Researcher: The target residue that stands out is a helix tyrosine surrounded by several binder side chains. It belongs to a DUF4923 family protein from Dysgonomonas, and our sequence may be just one domain.

Target: MKLKSFLSLFLFSAVLGVSFTSCDNDDDNNGGNNNADKLNGTLWKVSKTEANVEAKDSDIQKQVSDFIVKMNPEGGITYSFKDGKAQEKYGDKVFDLAKYTLKGDKIEFEKNDTTGISLTYKDSAIIGLSDVKKYVAEQLKIDTAQITKAEKKDTFISVLK

Starting 93-residue minibinder: SIFSLDEVFKIIAKRRGLSEEEIEEYKREFARAVKEAYNEDDEEEISEEELYKEADEFLDYFQYRVYVYRPGASREELIDALEELVMAVLESQ

Folding the sequences together gives this model.
Amino acid sequence: MKLKSFLSLFLFSAVLGVSFTSCDNDDDNNGGNNNADKLNGTLWKVSKTEANVEAKDSDIQKQVSDFIVKMNPEGGITYSFKDGKAQEKYGDKVFDLAKYTLKGDKIEFEKNDTTGISLTYKDSAIIGLSDVKKYVAEQLKIDTAQITKAEKKDTFISVLK
Amino acid sequence: SIFSLDEVFKIIAKRRGLSEEEIEEYKREFARAVKEAYNEDDEEEISEEELYKEADEFLDYFQYRVYVYRPGASREELIDALEELVMAVLESQ
């Protein structure tokens, strides 16, 4: 198994202190299993990032909000969907995601119904919501108790194939 | 990053009793393995500074993902996950 595939599975499973013993790829002998859907064959790039922050101090609220809107890597974030599988390009690195389904507006992933980001397909956009409170508090060295909410909202728009 | 590339490898060095020379070699090996995993067909030469910057960005993304999945994770749990990641990458080489 290639290291890239191992790293993608490692990151996707996201279980702290729990085994990375499963290096299984999905056995896709149904390679022709093309679950046609609105997402298949599409590419989505982040166009806007917004912060929704509640903090005890207005200076902290501004500091955290300013950090969140600039969190994305150089090169941004891109999702691609093909043949029932998704990829996330984070800056210049590509991560394979699990098989996806579109249930109503929600994009759900097999064996893990969250990848740490809630993705909703609505009105010709994908909206990503992430609870980034713990990460941002650690990065900025702010007592987590000072922040009651830190939500990152990414809006993704379709990119020509 | 919550922990930089250098901080991660200093922690590993202390936990495993490794010399500075060993940790610098492991750090370079880790950074090269990550780059090759994601830029396999890219034969572009990059500076050591750029190589380490890319590895630091990868570790930052990993740390972000840990806390997004496990917002209640302790700092010690994050360090354990980082060490496990680094060792898994090095052992895969």
């Amino acid at each position: 198994m290639k290291l890239k595939s191992f790293l993608s599975l490692f990151l996707f499973s996201a279980v702290l202190g729990v085994s990375f013993t499963s290096c299984d790829n999905d056995d896709d002998n149904n390679g022709g299993n093309n679950n046609a859907d609105k997402l298949n064959g599409t590419l989505w790039k982040v166009s806007k990032t917004e912060a929704n922050v509640e903090a005890k101090d207005s200076d902290i609220q501004k500091q955290v909000s300013d950090f969140i809107v600039k969190m994305n890597p150089e090169g941004g974030i891109t999702y691609s969907f093909k043949d029932g599988k998704a990829q996330e390009k984070y800056g210049d690195k590509v991560f394979d995601l699990a098989k996806y389904t579109l249930k109503g507006d929600k994009i759900e992933f097999e064996k893990n119904d969250t990848t740490g980001i809630s993705l909703t397909y609505k009105d010709s956009a994908i909206i990503g919501l992430s609870d980034v409170k713990k990460y941002v508090a650690e990065q900025l060295k702010i007592d987590t108790a000072q922040i009651t909410k830190a939500e990152k909202k990414d809006t993704f728009i379709s990119v020509l194939k | 990053s919550i922990f930089s590339l250098d901080e991660v490898f200093k922690i590993i060095a202390k936990r495993r009793g490794l010399s500075e020379e060993e940790i610098e070699e492991y750090k370079r090996e880790f950074a090269r393995a990550v780059k090759e995993a994601y830029n396999e067909d890219d034969e572009e030469e990059i500076s050591e500074e750029e190589l380490y910057k890319e590895a630091d960005e990868f570790l930052d993304y990993f740390q972000y993902r840990v806390y997004v999945y496990r917002p209640g994770a302790s700092r010690e749990e994050l360090i354990d996950a980082l060490e496990e990641l680094v060792m898994a990458v090095l052992e895969s080489q």

How do they meet?

Modeller: Every structure and binding outcome here comes from computation, not measurement. That tyrosine, Y135, meets binder I2, D60, Y64 and Y67. Binder helices 2 to 4 also cover the target's hydrophobic L3, F6, L7, F10 and L11, and strand residues from E88 to F95. Each variant is compared with its parent, the best design so far.

Researcher: How does A to P at position 73 affect recognition of the target?

Modeller: Predicted recognition suffers greatly, so the parent stays. In a binder loop, the A73 backbone hydrogen-bonds to target K134; with proline, the complex cannot be placed reliably. Proline lacks an amide hydrogen and restricts the backbone, which may distort this loop.

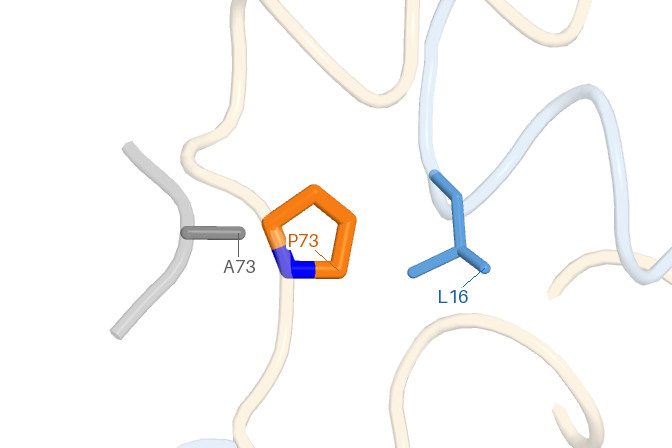
A to P at position 73 near target L16, with the old side chain gray, the new one orange and target residues blue. Only one of the repeated predictions is pictured each time, with dashes for its possible hydrogen bonds; some don't hold up in repeat predictions, and the text doesn't count them.

Researcher: Up, down or flat: binding after Y to F at position 26 and V to F at position 66?

Modeller: Up, in the prediction, and this becomes the parent. Position 26, in helix 2, has no lasting target contact either way. In helix 3, F66 grazes target A14, where valine had no regular partner. Binder V68 gains target I117, while A73 loses its hydrogen bond. These shifts don't clearly explain the gain.

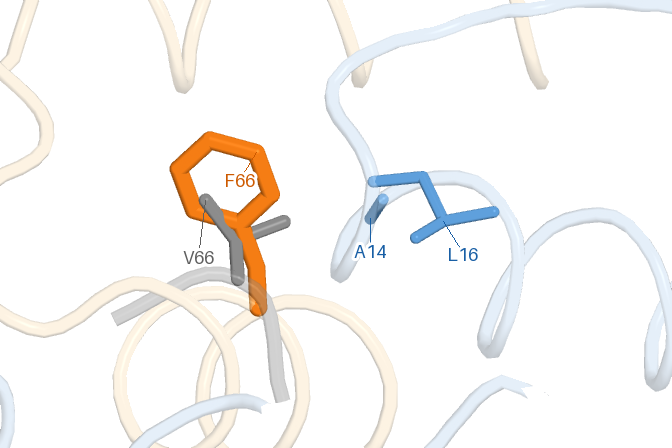
V to F at position 66, with target A14 and L16.

Researcher: Do I to V at position 2 and Y to R at position 61 disrupt association?

Modeller: Yes, predicted association is badly disrupted, and both are dropped. Near the binder's N-terminus, V2 keeps target E138 but loses Y135 and the backbone bond to Q139. In helix 3, R61 still touches target Y90 and F95, and swaps a hydrogen bond to E88 for a salt bridge. A charge may suit those aromatic neighbours poorly, though either edit could be responsible.

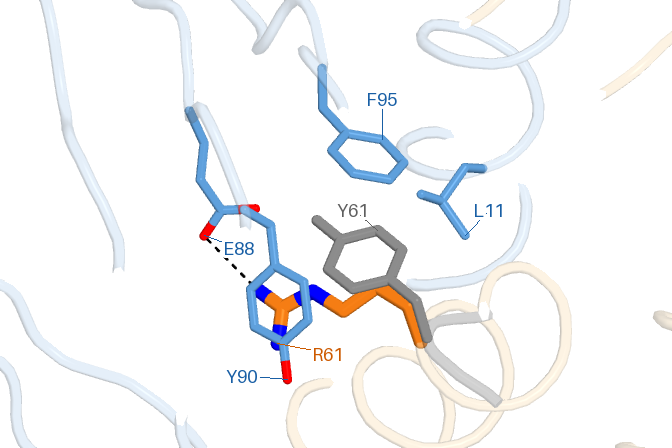
Y to R at position 61, with target L11, E88, Y90 and F95.

Researcher: Would I to H at position 2 with F to Y at position 58 bind better or worse than the parent?

Modeller: Much worse, as modelled, so neither stays. H2 also keeps only target E138. In helix 3, Y58 retains target L7 and F95, loses K93 and hydrogen-bonds to the L7 backbone. Burying a hydroxyl there might cost more than that bond repays.

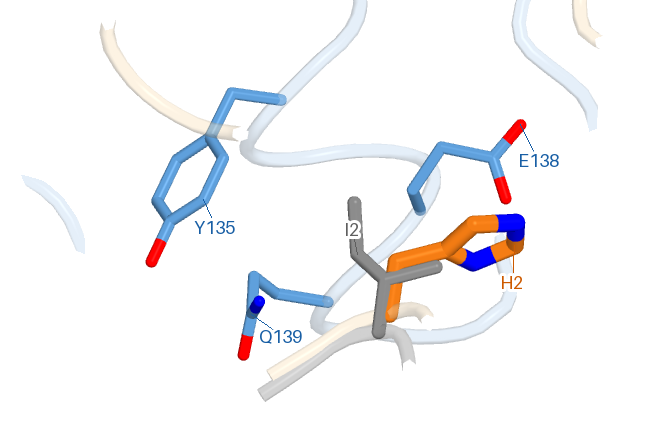
I to H at position 2, with target Y135, E138 and Q139.

Researcher: What does S to D at position 47 do for recognition?

Modeller: Predicted recognition looks essentially the same, and the parent stands. Neither residue engages the target from this loop, so the added charge probably matters little.

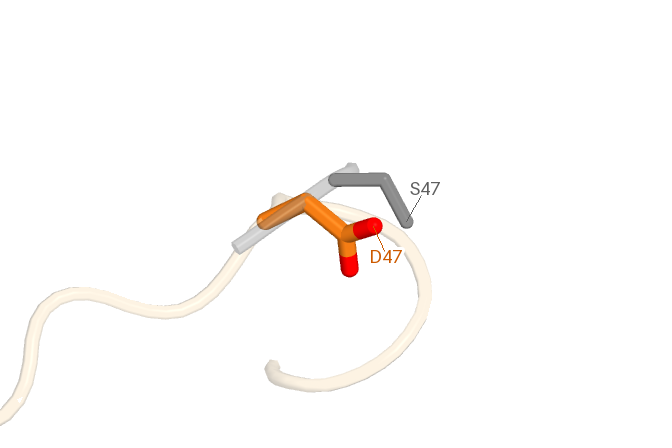
S to D at position 47, with no target residue close enough to draw.

Researcher: Is binding up, down or flat after Y to R at position 61 and A to P at position 73?

Modeller: Sharply down by prediction, and both are discarded. The parent's Y61 meets target E88, Y90 and F95, and A73 skims K134, but the variant has no trustworthy placement. Proline did that alone, so this says little about arginine.

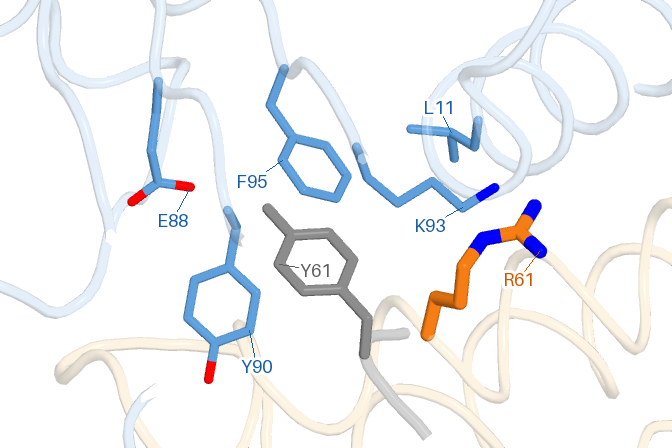
Y to R at position 61, with target L11, E88, Y90, K93 and F95.

Researcher: Is association disrupted by Y to A at position 69 and E to I at position 84?

Modeller: No, it is predicted to be promoted, giving a new parent. In helix 3, Y69 lay against target V15 and I117, whereas A69 rests on T115. In helix 4, I84 touches target F10 as glutamate did. A small residue may fit the target loop better, and a hydrocarbon should suit F10 better than a charge, but the credit can't be divided.

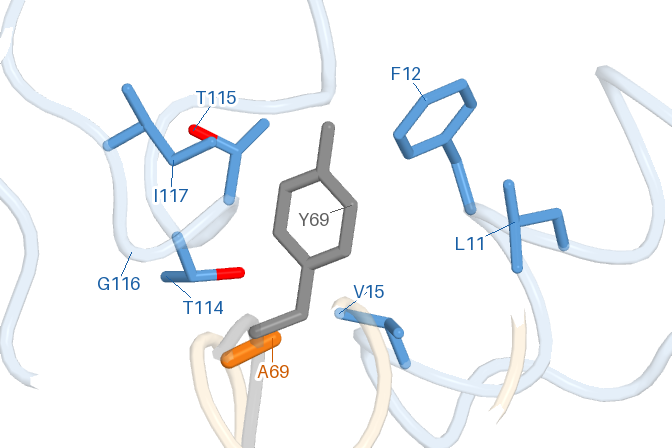
Y to A at position 69, with target F12, V15 and the T114 to I117 loop.

Researcher: Better or worse than the parent with D to N at position 60 and A to Y at position 69?

Modeller: Far worse in the model, so the parent stays. In helix 3, N60 keeps the hydrogen bond to target Y135 but loses the one to Q139. Y69 adds target F12, L16 and I117 to T115, while binder R65 loses I117. The ring may crowd this spot, though the edit at 60 could also be costly.

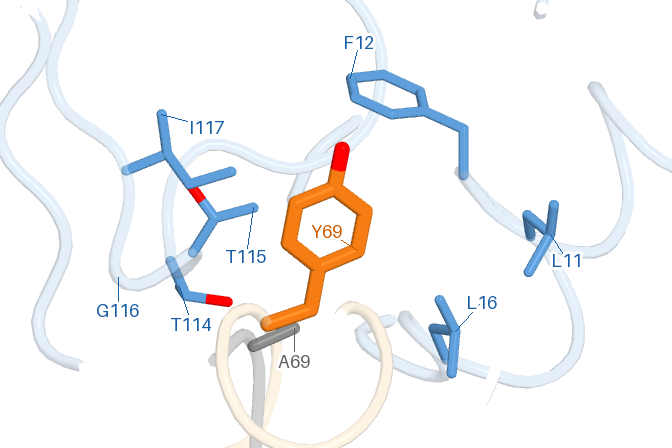
A to Y at position 69, with target F12, L16, T115 and I117.

Researcher: How does recognition respond to F to M at position 62 and Y to F at position 67?

Modeller: It is expected to be essentially unchanged, and neither is kept. Both sit in helix 3. M62 trades target L11 for L7 and F10, staying in hydrophobic company. F67 loses target E138 but holds K134 and Y135, suggesting the hydroxyl is dispensable.

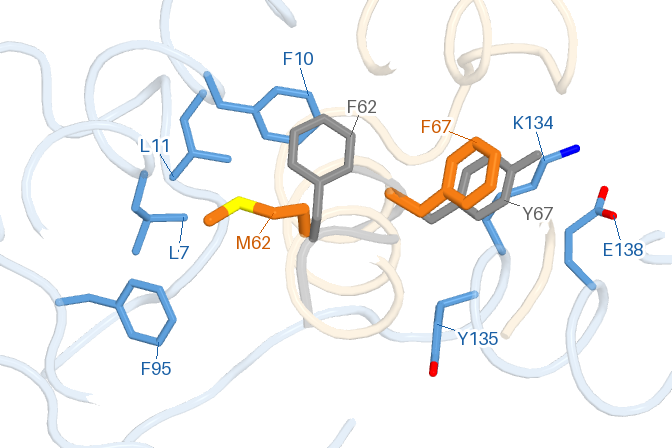
Y to F at position 67 and F to M at position 62, with target L7, F10, L11, K134, Y135 and E138.

Researcher: Up, down or flat for I to Q at position 2 and L to F at position 85?

Modeller: Predicted binding is flat, so we keep the parent. Q2 gives up target Y135, E138 and Q139, while F85 in helix 4 adds target L7 to F10. Either the effects cancel or position 2 matters little. The latter would point to the edits at 61 and 58 for the earlier losses.

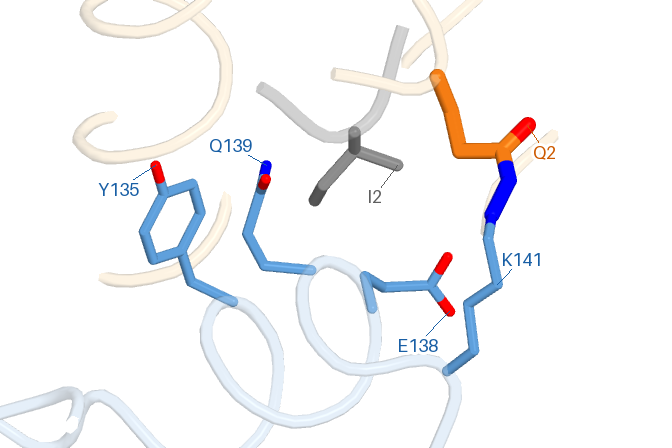
I to Q at position 2, with target Y135, E138, Q139 and K141.

Researcher: Do F to N at position 66 and P to V at position 71 disturb association?

Modeller: Yes, severely in the prediction, and both are dropped. F66 grazed target V15, whereas N66 lies against L16. Loop position 71 shifts from light contact with target D131 and K134 to T115 and G116, and binder R65 and V68 lose their hold on that target loop. Losing the aromatic ring or the rigid proline may reshape the end of helix 3.

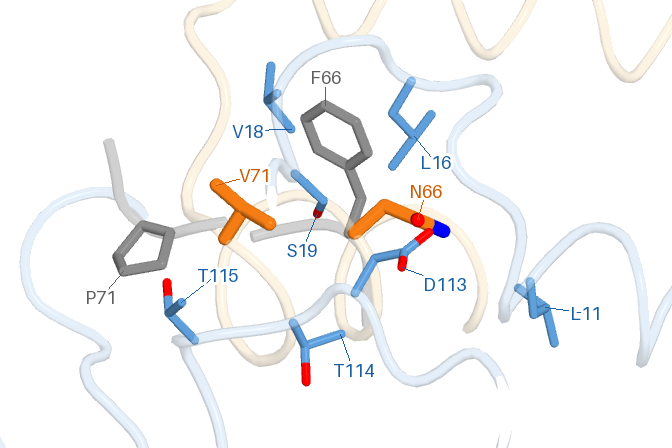
P to V at position 71 and F to N at position 66, with the old binder laid onto the new pose near target L16, T114 and T115.

Researcher: Would A to L at position 37 with F to N at position 66 bind better or worse?

Modeller: Much worse than the parent, by prediction, so neither stays. In helix 2, L37 keeps target L3 but trades packing against K4 for a backbone hydrogen bond. N66 makes no lasting target contact. Both asparagine variants fall, hinting that 66 prefers a nonpolar residue, though it is never tested alone.

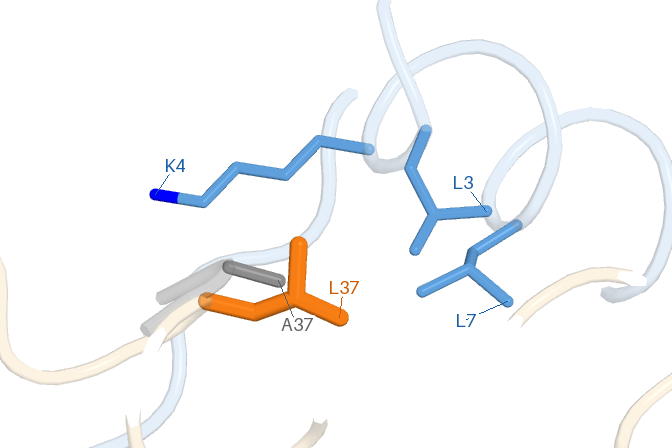
A to L at position 37, with target L3, K4 and L7.

Researcher: What happens to recognition with A to V at position 33 and R to W at position 75?

Modeller: Computed recognition is about the same, and the parent remains. In helix 2, V33 loses alanine's faint touch on target L3. In helix 4, W75 leaves target E138, ending a salt bridge that apparently contributes little.

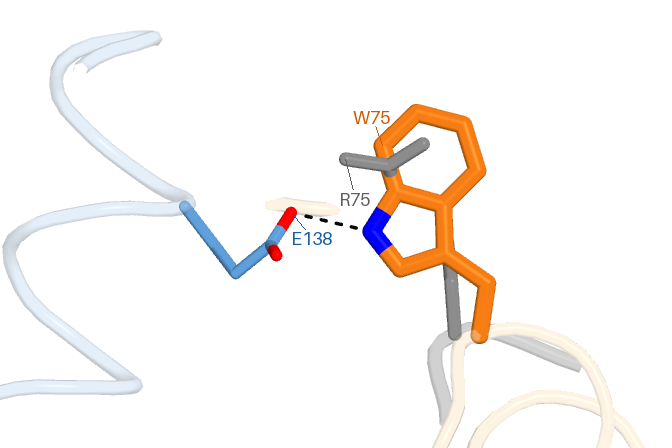
R to W at position 75, with target E138.

Researcher: Does binding go up, down or stay flat after Y to I at position 67 and P to W at position 71?

Modeller: Far down, as predicted, and both are set aside. I67 keeps target Y135 but loses K134 and E138. W71 presses against target D131, K133 and K134, where proline made only light contact. The ring at 67, the proline at 71 or both may be needed.

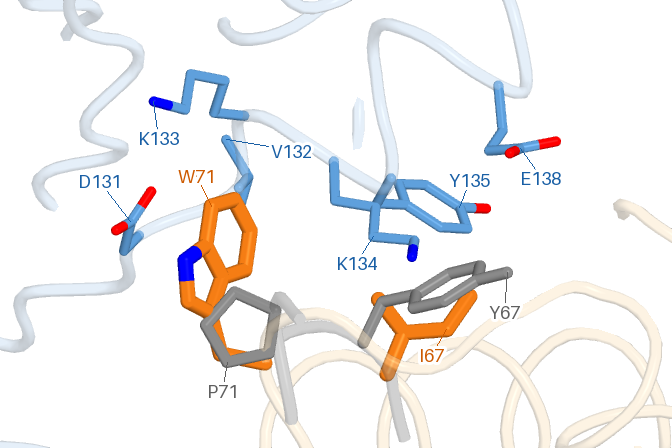
Y to I at position 67 and P to W at position 71, with target D131 through Y135 and E138.

Researcher: Does R to L at position 65 disrupt association?

Modeller: No, modelled association is essentially unaffected, and the parent stays. From helix 3, R65 touches target F12 and I117 and forms a salt bridge with E88. L65 keeps F12 and adds L11, so hydrophobic contact may replace the charge pair.

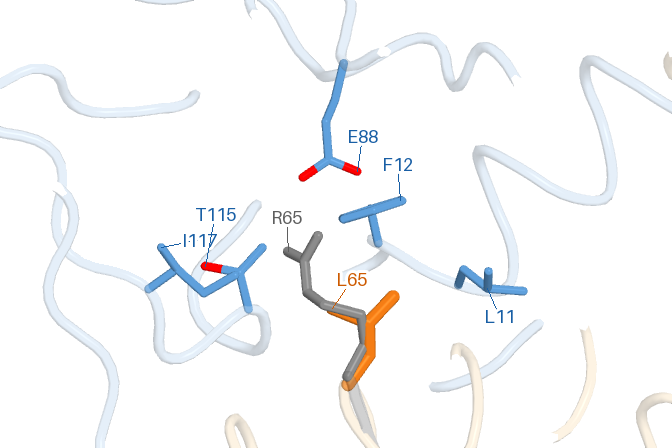
R to L at position 65, with target L11, F12, E88, T115 and I117.

Researcher: Is Y to I at position 38 better or worse than the parent?

Modeller: Better in predicted binding, and it becomes the parent. In helix 2, I38 keeps tyrosine's contacts with target K4, L7, K93 and F95, and replaces packing against V94 with a backbone-to-backbone hydrogen bond. Binder E40 gains a backbone bond to target D92 and a salt bridge with K89. The smaller side chain plausibly lets this stretch settle against the target's strand.

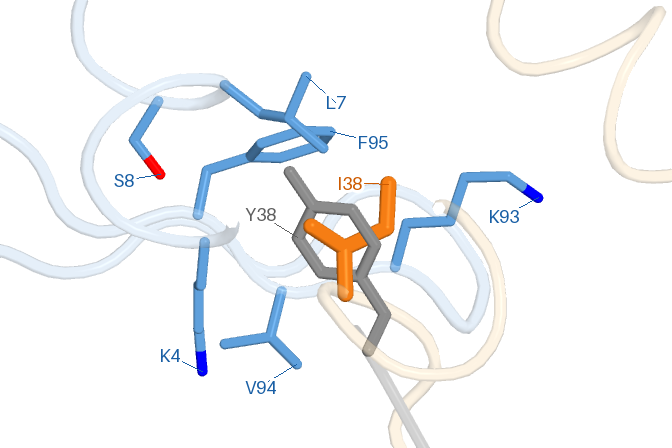
Y to I at position 38, with target K4, L7, K93, V94 and F95.

Researcher: How does R to Q at position 75 affect recognition?

Modeller: Predicted recognition hardly moves, so arginine stays. Q75 still touches target E138, with a hydrogen bond replacing the salt bridge. Again the charge seems optional.

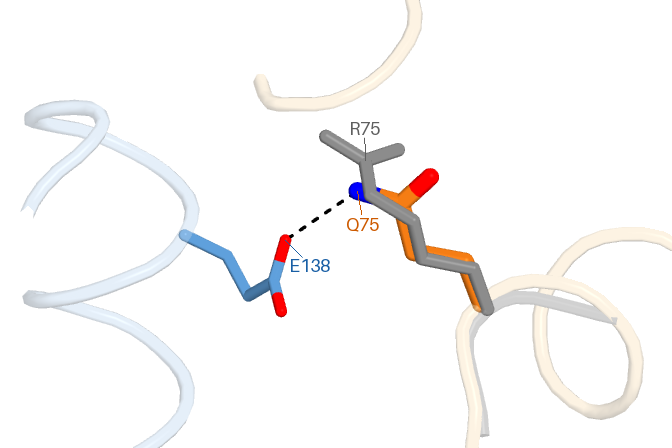
R to Q at position 75, with target E138.

Researcher: Up, down or flat after S to G at position 1 and A to P at position 73?

Modeller: Steeply down in the prediction, and neither is kept. In the parent, S1 brushes target Q139 and A73 brushes K134; the variant finds no dependable arrangement. Proline is the likely cause, since every variant carrying it behaves this way.

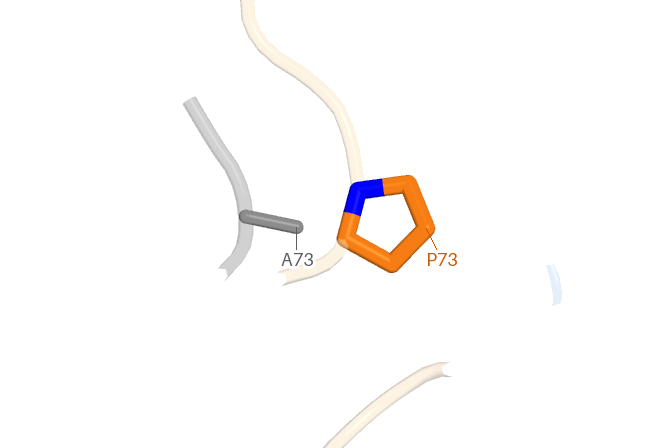
A to P at position 73, with the variant laid onto the earlier design's pose and no target residue close enough to draw.

Researcher: Which design comes out best overall?

Modeller: The one carrying F26, I38, F66, A69 and I84. Its predicted binding is far better than the start's, with a confidently modelled interface.

Final design: SIFSLDEVFKIIAKRRGLSEEEIEEFKREFARAVKEAINEDDEEEISEEELYKEADEFLDYFQYRFYVARPGASREELIDALEILVMAVLESQ

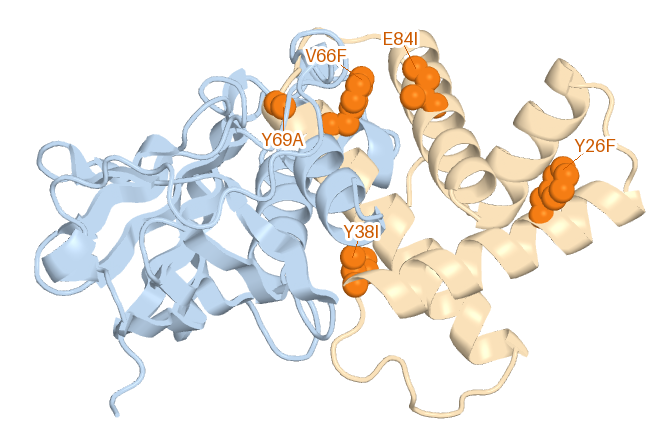
The final complex, with the target pale blue, the binder pale orange and side chains that differ from the start as orange spheres.

Researcher: So what does this target want from a binder?

Modeller: The predictions favor broad hydrophobic coverage. Binder I38 and F58 meet target L7 and F95, while Y61 bridges L11, Y90 and F95 and hydrogen-bonds to E88. Nonpolar residues at binder 62, 84 and 85 cover target F10. Around target Y135 they favor keeping binder D60, Y64 and an aromatic ring at 67. Isoleucine at 38 is the one gain isolated by a single edit, apparently by helping the backbones pair. Paired edits suggest a small residue at 69 and phenylalanine at 66, while the salt bridges from 65 and 75 look replaceable.

Above all, the predictions argue against proline at 73. Less certainly, because these edits came in pairs, they disfavor tyrosine at 58, arginine at 61, asparagine at 66, bulk at 69 and replacing the proline at 71.